Student: Which surface of the target does the binder cover?

Tutor: The target is an Hpt domain-containing protein from Burkholderiales. The minibinder lays two helices across a mostly helical surface, where a hydrophobic patch is bordered by acidic side chains. All structures and outcomes here are computed predictions, not measurements.

Student: The target sequence is: MSTTSQNGQGFTFLDVERALDQVGDVAALHEMLDMLQDSLERDVPKIAALLAEGNVKSANRLLHALKGFIPIFCIDALCDHVTRVETFSKTASAEDVTPLYAVLRNDLEKLQSDIDHYMG

The starting binder is: HRRRLSRSERVRRIARKFRRLLPRLERLIERLEREIRRIEALEEAGEATPDERRRARRLKRIIDVNRRVIEFFARRFQ

A model of the two together, with the target as the first chain:
């Protein structure tokens, strides 16, 4: 695993070099990451709340959006994790999804930390 | 930096940032589309170099990514 680091350390899930290659403009990338961070701050707890209400369908819709968007910015390991939880949530109860989402949430929070660290 | 914003304030902040970003991405996409059309005309004429063909494929990927970003944020503010 190798990423560019502002202070000589790698990121856990963020892949800046790949993201820049896909986006083609560094200023646009930085604005996208800032907006992604704001979106995660809203959606990460909202998915948990929807599962607690038993609303797995709405939780799946938010997971599906993450599945489609985060591959631009993130290493495959996180993308695969999101995909596994999203796929399971298509057919499973909110009760069954909840513990799997709790584990994914920890990884999404590490992504939020990576974005904070990179943006400085 | 830890933000102490309500959910409504977060949504408004994202919408403002997207409103500024969108025209930048649209202009980027337009520039790239023009270059792709130039290369496609060369391809039709049998005159595109291998480098030009590779460049066109790369530009199409960049456009696709930026359109996906636009769609992602546009859905969040509909």
């Amino acid at each position: 695993m190798s990423t560019t680091s502002q202070n000589g350390q790698g990121f856990t899930f963020l892949d800046v070099e790949r993201a820049l290659d896909q986006v083609g403009d560094v200023a646009a990338l930085h604005e996208m990451l800032d907006m992604l961070q704001d979106s995660l701050e809203r959606d990460v707890p909202k998915i948990a709340a929807l599962l607690a209400e038993g609303n797995v369908k709405s939780a799946n819709r938010l997971l599906h959006a993450l599945k489609g968007f985060i591959p631009i910015f993130c290493i495959d390991a996180l993308c695969d994790h999101v995909t596994r939880v999203e796929t399971f949530s298509k057919t499973a109860s909110a009760e069954d999804v909840t513990p799997l989402y709790a584990v994914l949430r920890n990884d999404l929070e590490k992504l939020q930390s990576d974005i904070d660290h990179y943006m400085g | 930096h830890r933000r102490r914003l309500s959910r409504s304030e977060r949504v408004r902040r994202i919408a403002r940032k997207f409103r500024r970003l969108l025209p930048r991405l649209e202009r980027l996409i337009e520039r790239l589309e023009r270059e792709i059309r130039r290369i496609e005309a060369l391809e039709e004429a049998g005159e595109a170099t291998p480098d030009e063909r590779r460049r066109a494929r790369r530009l199409k990927r960049i456009i696709d990514v930026n359109r996906r970003v636009i769609e992602f944020f546009a859905r969040r503010f509909q």

How do they meet?

Tutor: Binder helix 1 runs along target Ala28 to Asp38, while helix 2 reaches from target Asp21 across Met32, Met35 and Phe69 to Asp43. Each mutant is compared with the template, meaning the best design so far.

Student: What happens with binder edits Ile14Val and Arg76His?

Tutor: Predicted affinity decreases. Binder Val14 still rests against target Asp38, but His76 trades arginine's salt bridge to target Asp43 for contact with Ala65. Binder Phe77 also gains contact with target Arg42. The lost charge pair may be the cost, though neither edit is tested alone.

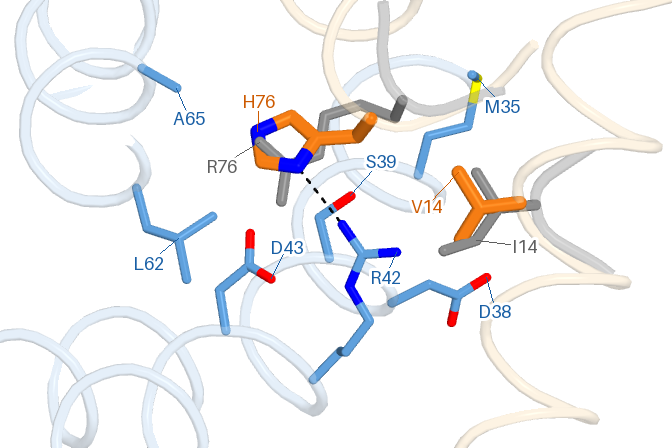
Arg76His and Ile14Val near target Asp38, Asp43 and Ala65, with old side chains gray, new ones orange and target residues blue. Throughout, dashed lines are the polar contacts of just the one model drawn; a bond that most other predictions lack is treated as absent in the text.

Student: And Arg3Leu with Val69Tyr?

Tutor: The pair is predicted to diminish binding greatly, and the binder cannot be placed reliably. Binder Arg3 has no stable contact in the template, whereas Val69 sits against target Met32 and Phe69. Tyrosine may be too bulky for that space.

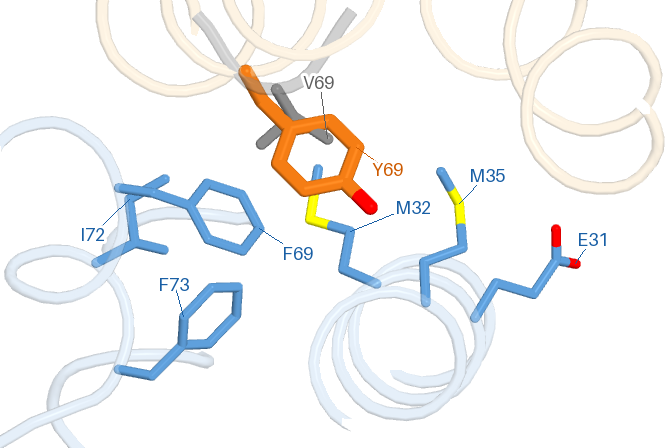
Val69Tyr near target Met32, Met35 and Phe69.

Student: What about Arg10Glu, Lys17Arg and Arg20Ile?

Tutor: Predicted affinity decreases sharply, with no dependable bound arrangement. In the template, binder Lys17 forms salt bridges with target Asp34 and Asp38, Arg10 grazes target Asp38 and Glu41, and Arg20 grazes target Glu31. Making helix 1 less positive probably suits this acidic edge poorly.

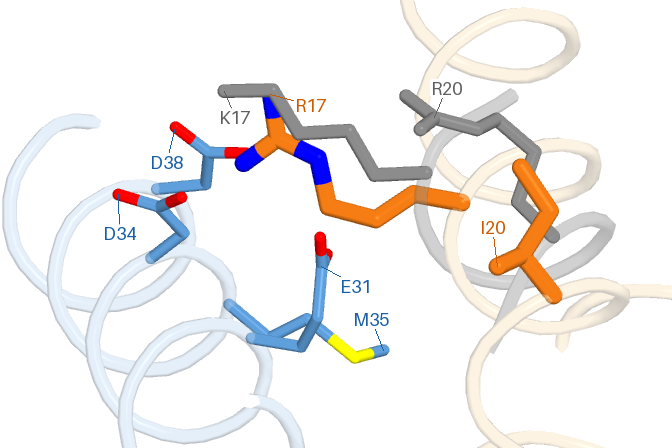
Lys17Arg and Arg20Ile near target Glu31, Asp34 and Asp38.

Student: Suppose Lys17Arg comes with Leu21Ile and Asn66Ser?

Tutor: That is also predicted to diminish binding greatly, leaving the complex uncertain. Besides the Lys17 bridges, it puts at risk binder Leu21's packing against target Ala28, Glu31 and Met35, and binder Asn66's hydrogen bond to the target Val23 backbone. Even conservative edits change shape and reach, and any of these could be responsible.

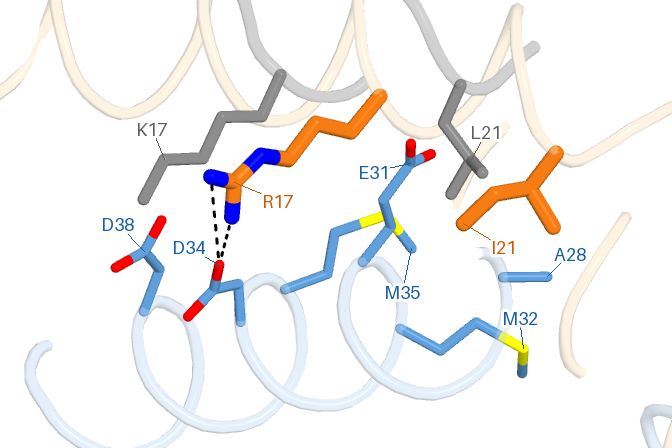
Lys17Arg and Leu21Ile near target Ala28, Asp34 and Met35.

Student: How do Arg3Lys, Lys17Ser and Ile62Leu fare?

Tutor: There is a large decrease in predicted affinity, and no trustworthy placement. Serine is short and uncharged, so it cannot replace lysine's salt bridges. Binder Ile62 lies against Gly24 in a target loop, so its altered branching could also matter.

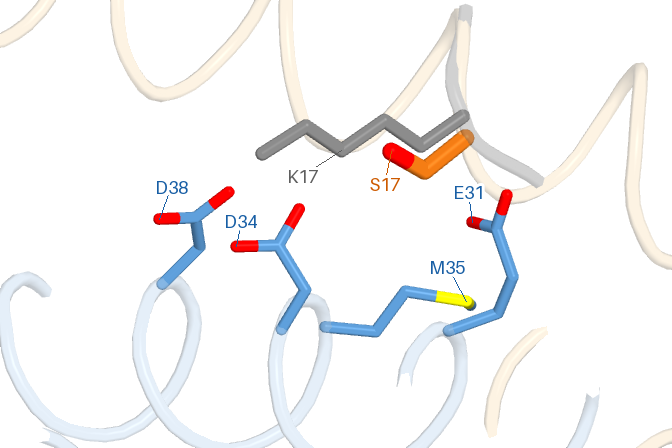
Lys17Ser near target Asp34, Met35 and Asp38.

Student: What do Arg13Phe and Val69Ala do?

Tutor: They are predicted to diminish binding severely, with no clear docking. Phenylalanine cannot keep binder Arg13's salt bridge to target Asp38, and alanine offers less side chain to target Met32 and Phe69. This mutant cannot separate those effects.

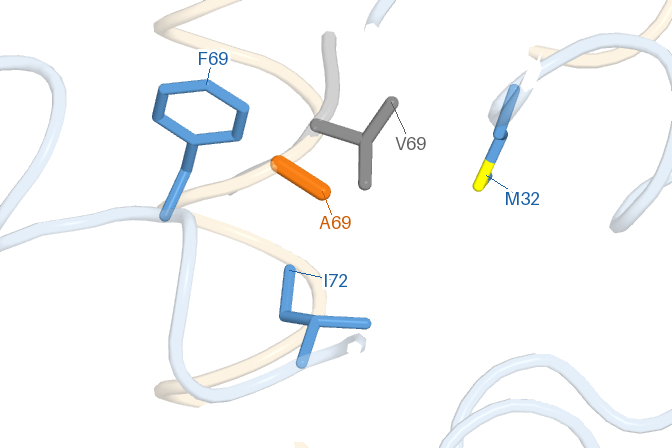
Val69Ala near target Met32, Phe69 and Ile72.

Student: And Arg7Pro with Glu52Gln?

Tutor: Predicted affinity increases, and both edits enter the template. Binder Arg7 sits close to target Lys46, another positive charge, while Pro7 makes no lasting contact. Relief of repulsion is a plausible reason. Binder position 52 has no steady contact before or after, but its contribution cannot be excluded.

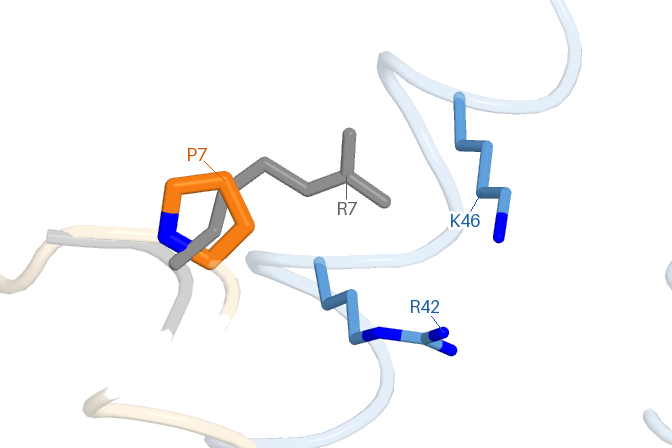
Arg7Pro near target Arg42 and Lys46.

Student: On that template, what about Arg10His, Lys17Leu and Leu25Trp?

Tutor: Predicted affinity decreases steeply, and the binder's position is unresolved. In this template, binder Arg10 bridges to target Asp38 and Glu41, and Lys17 to target Asp34 and Asp38, so two charge partners go at once. Tryptophan may also crowd target Met32, which binder Leu25 touches.

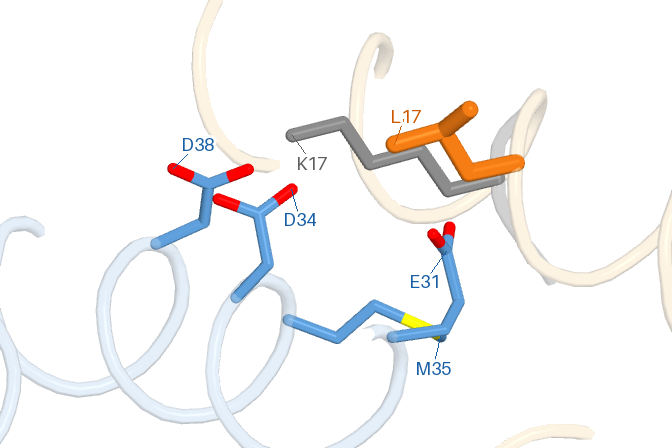
Lys17Leu, laid onto the template's pose, near target Asp34, Met35 and Asp38.

Student: What follows from Arg2Lys, Arg10Leu and Val69Ala?

Tutor: Together they are predicted to boost binding, and all three are carried forward. Binder Lys2 loses arginine's bridges to target Asp34, Asp38 and Glu41. Binder Leu10 also gives up salt bridges but still lies against target Glu41 and Arg42. Binder Ala69 keeps touching target Met32 and Phe69, while binder Phe73 gains target Met32 and Leu36. Perhaps the smaller alanine lets that ring settle closer, outweighing the lost bridges. Since alanine is tolerated here, Arg13Phe becomes the likelier culprit in the earlier pair.

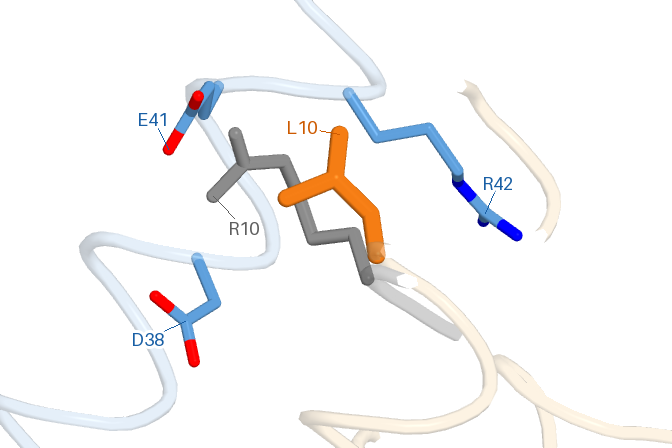
Arg10Leu near target Asp38, Glu41 and Arg42.

Student: How about Leu21Tyr and Arg24Ala?

Tutor: Predicted affinity decreases. Binder Tyr21 retains contact with target Glu31 and Met35 and adds a hydrogen bond to Asp34. However, binder Ala24 loses arginine's packing against target Ala27 and Ala28, and binder Leu25 shifts from target Met32 to Ala28. The new hydrogen bond apparently does not repay the altered packing.

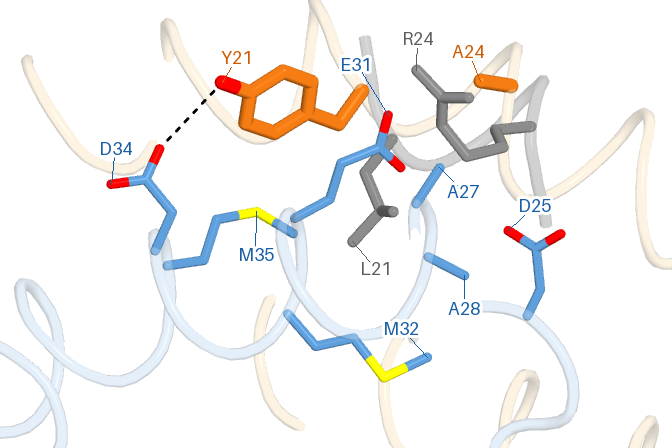
Leu21Tyr and Arg24Ala near target Ala28, Glu31, Asp34 and Met35.

Student: And Arg24Leu, Arg58Glu and Val65Ala?

Tutor: This mutant is predicted to diminish binding greatly and finds no convincing fit. Binder Arg58 pairs with target Asp21, which glutamate would probably repel. The other edits may disturb binder Val65's packing against target Gln22, Val23 and Ile72, and binder Arg24's against target Ala27 and Ala28.

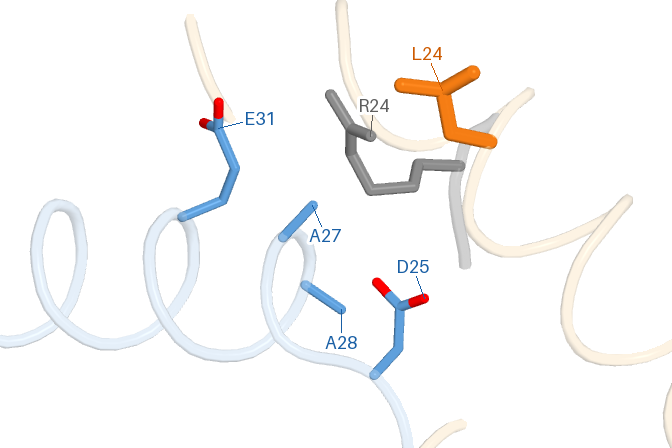
Arg24Leu, laid onto the template's pose, near target Ala27, Ala28 and Glu31.

Student: What comes of Ile14Asn with Val65His?

Tutor: Predicted affinity decreases by a wide margin. Binder Asn14 hydrogen-bonds to target Asp38, where isoleucine simply packs. Binder His65 hydrogen-bonds to target Gln22 and touches Pro71 and Ile72, but loses Val23. Binder Leu10 also loses its packing. Polar groups must shed water to enter an interface, which may cost more than these bonds return.

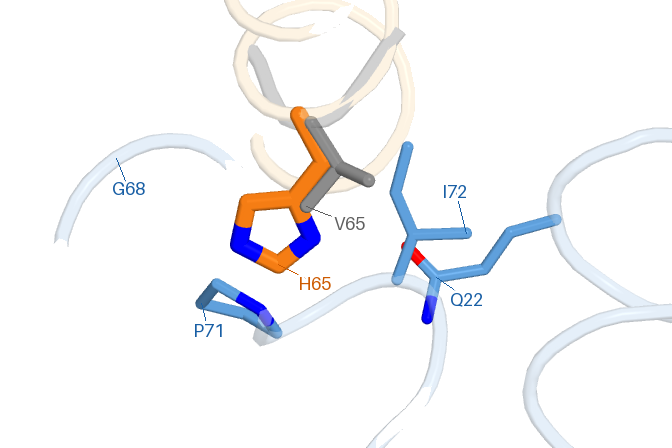
Val65His, with the old binder laid onto the new pose, near target Gln22, Pro71 and Ile72.

Student: What about Val11Thr and Phe18Glu?

Tutor: They are predicted to diminish binding. Binder Thr11 turns a packing contact with target Arg42 into a hydrogen bond, but Glu18 hardly reaches target Met35, which phenylalanine covers. Binder Ala69 and Phe73 also lose target Phe69 and Leu36, respectively. A charge beside the hydrophobic patch seems the likelier problem.

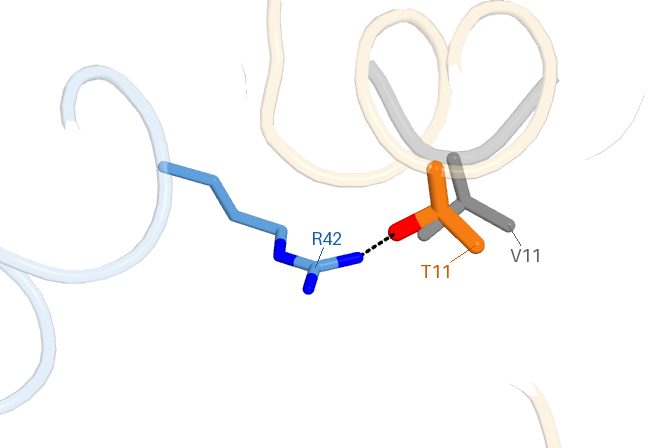
Val11Thr near target Arg42.

Student: How do Arg13Phe, Asn66His and Arg68Leu compare?

Tutor: Predicted affinity decreases greatly, without a reliable complex. Binder Arg68 only brushes the target, but Arg13 bridges to target Asp38 and Asn66 bonds to the target Val23 backbone. Both mutants containing Arg13Phe fare badly, as do both that replace Asn66, although neither position is isolated.

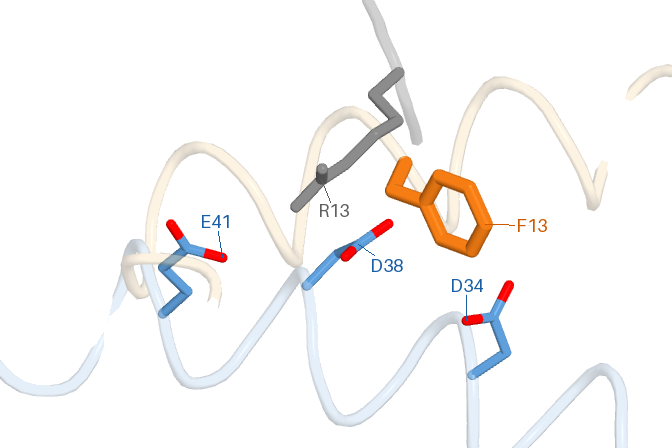
Arg13Phe, laid onto the template's pose, near target Asp34, Asp38 and Glu41.

Student: And Phe18Met, Ile62Tyr and Phe72Tyr?

Tutor: These are predicted to diminish binding strongly, leaving the docking in doubt. Binder Phe72 lies against target Ser39, Ala65 and Phe69, where an added hydroxyl may not fit. Binder Tyr62 could also crowd target Gly24, and Met18 may cover target Met35 less well than a ring.

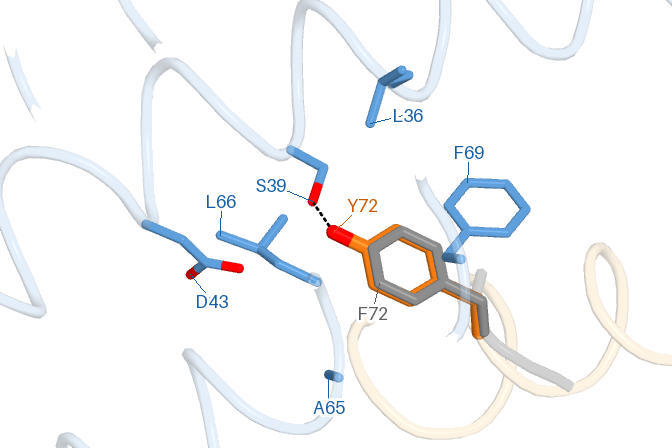
Phe72Tyr near target Ser39, Ala65 and Phe69.

Student: What if the edits are Arg20Tyr, Ile62Thr and Phe72Asp?

Tutor: Again predicted affinity decreases sharply, and no placement is credible. Aspartate swaps the ring beside target Phe69 for a charge that is probably costly to bury. Threonine offers target Gly24 less nonpolar surface, while binder Arg20 has little contact to lose.

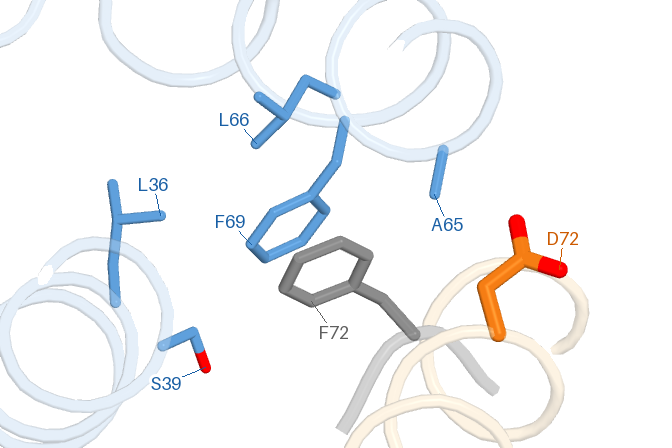
Phe72Asp, laid onto the template's pose, near target Ser39, Ala65 and Phe69.

Student: What about Leu22Lys, Pro23Ala and Arg54Glu?

Tutor: The combination is predicted to boost binding and becomes the template. None of these positions steadily touches the target before or after, so direct contacts do not explain it. Elsewhere, binder Leu21 gains target Met32, Leu25 gains target Ala28 and Phe77 gains target Met35, while binder Leu10's packing and Arg13's salt bridge disappear. Proline interrupts helical hydrogen bonding, so replacing it may let helix 1 seat better.

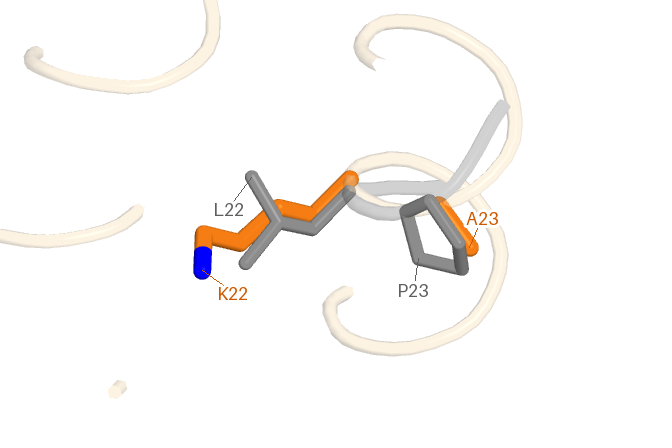
Leu22Lys and Pro23Ala, with no target residue close enough to be drawn.

Student: How do Arg20Glu, Arg24Trp and Phe73Trp fare?

Tutor: Predicted affinity decreases heavily, with no settled arrangement. Binder Arg24 bridges to target Glu31 in the template, and these edits remove that partner while adding a negative charge nearby. Tryptophan may also overfill binder Phe73's site among target Met32, Met35, Leu36 and Phe69.

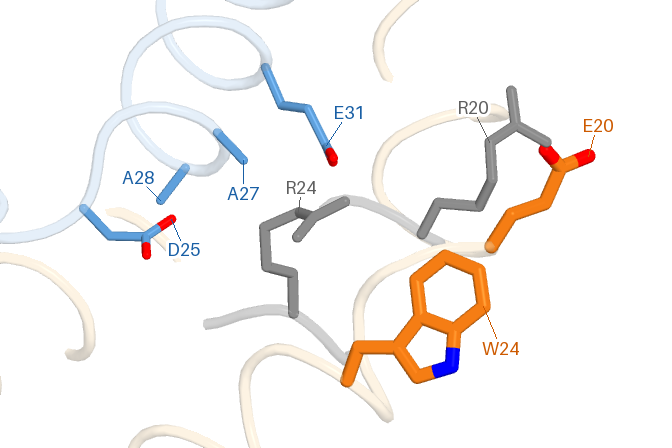
Arg24Trp and Arg20Glu, laid onto the template's pose, near target Ala27, Ala28 and Glu31.

Student: And Arg20Glu with Ala69Gln?

Tutor: That pair is predicted to diminish binding greatly, and its bound position is unclear. Binder Glu20 may repel target Glu31. Glutamine, like tyrosine earlier, may be too large and polar for the spot against target Met32 and Phe69.

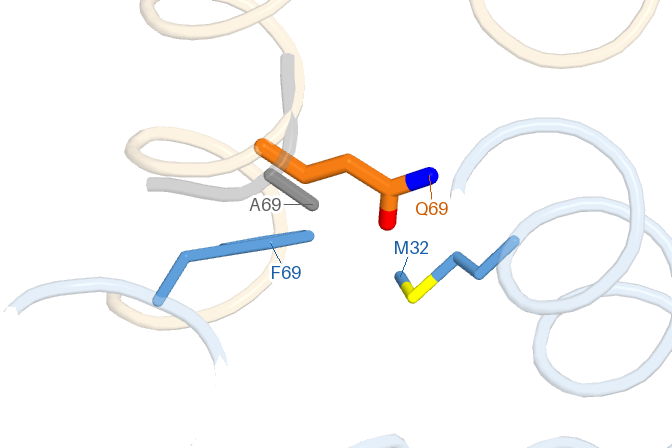
Ala69Gln, laid onto the template's pose, near target Met32 and Phe69.

Student: Which design is best overall?

Tutor: It is the template carrying Arg2Lys, Arg7Pro, Arg10Leu, Leu22Lys, Pro23Ala, Glu52Gln, Arg54Glu and Val69Ala, with predicted affinity far above the start. Its sequence is: HKRRLSPSELVRRIARKFRRLKARLERLIERLEREIRRIEALEEAGEATPDQRERARRLKRIIDVNRRAIEFFARRFQ

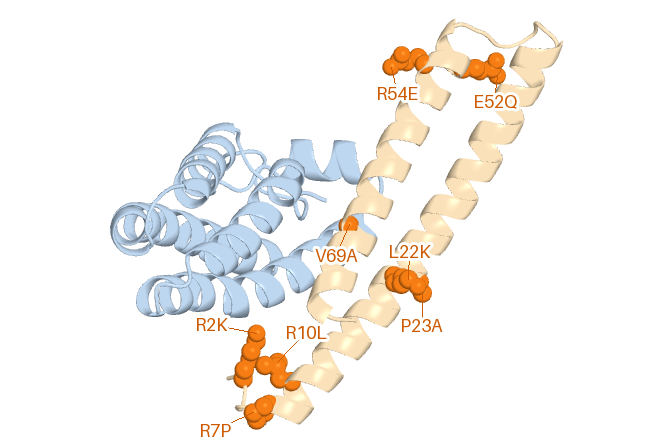
The whole final complex, with the target pale blue, the binder pale orange and side chains that differ from the start as orange spheres.

Student: So what does this target want from a binder?

Tutor: The predictions favor a hydrophobic center, with binder Phe18, Leu21, Leu25, Phe72, Phe73 and Phe77 covering the patch around target Met32, Met35 and Phe69, and a small side chain at binder position 69. Nonpolar binder Ile14, Ile62 and Val65 extend the packing, and Asn66 hydrogen-bonds to the target backbone.

Around that center they favor positive partners for the target's acids: binder Lys17 for Asp34 and Asp38, Arg24 for Glu31, Arg58 for Asp21, and Arg76 for Asp43.

They disfavor polar or oversized groups in the center, acids facing the acidic rim, and possibly a positive charge near target Lys46 or a proline midway along helix 1. Because every mutant combines edits, each preference for a single position remains an inference.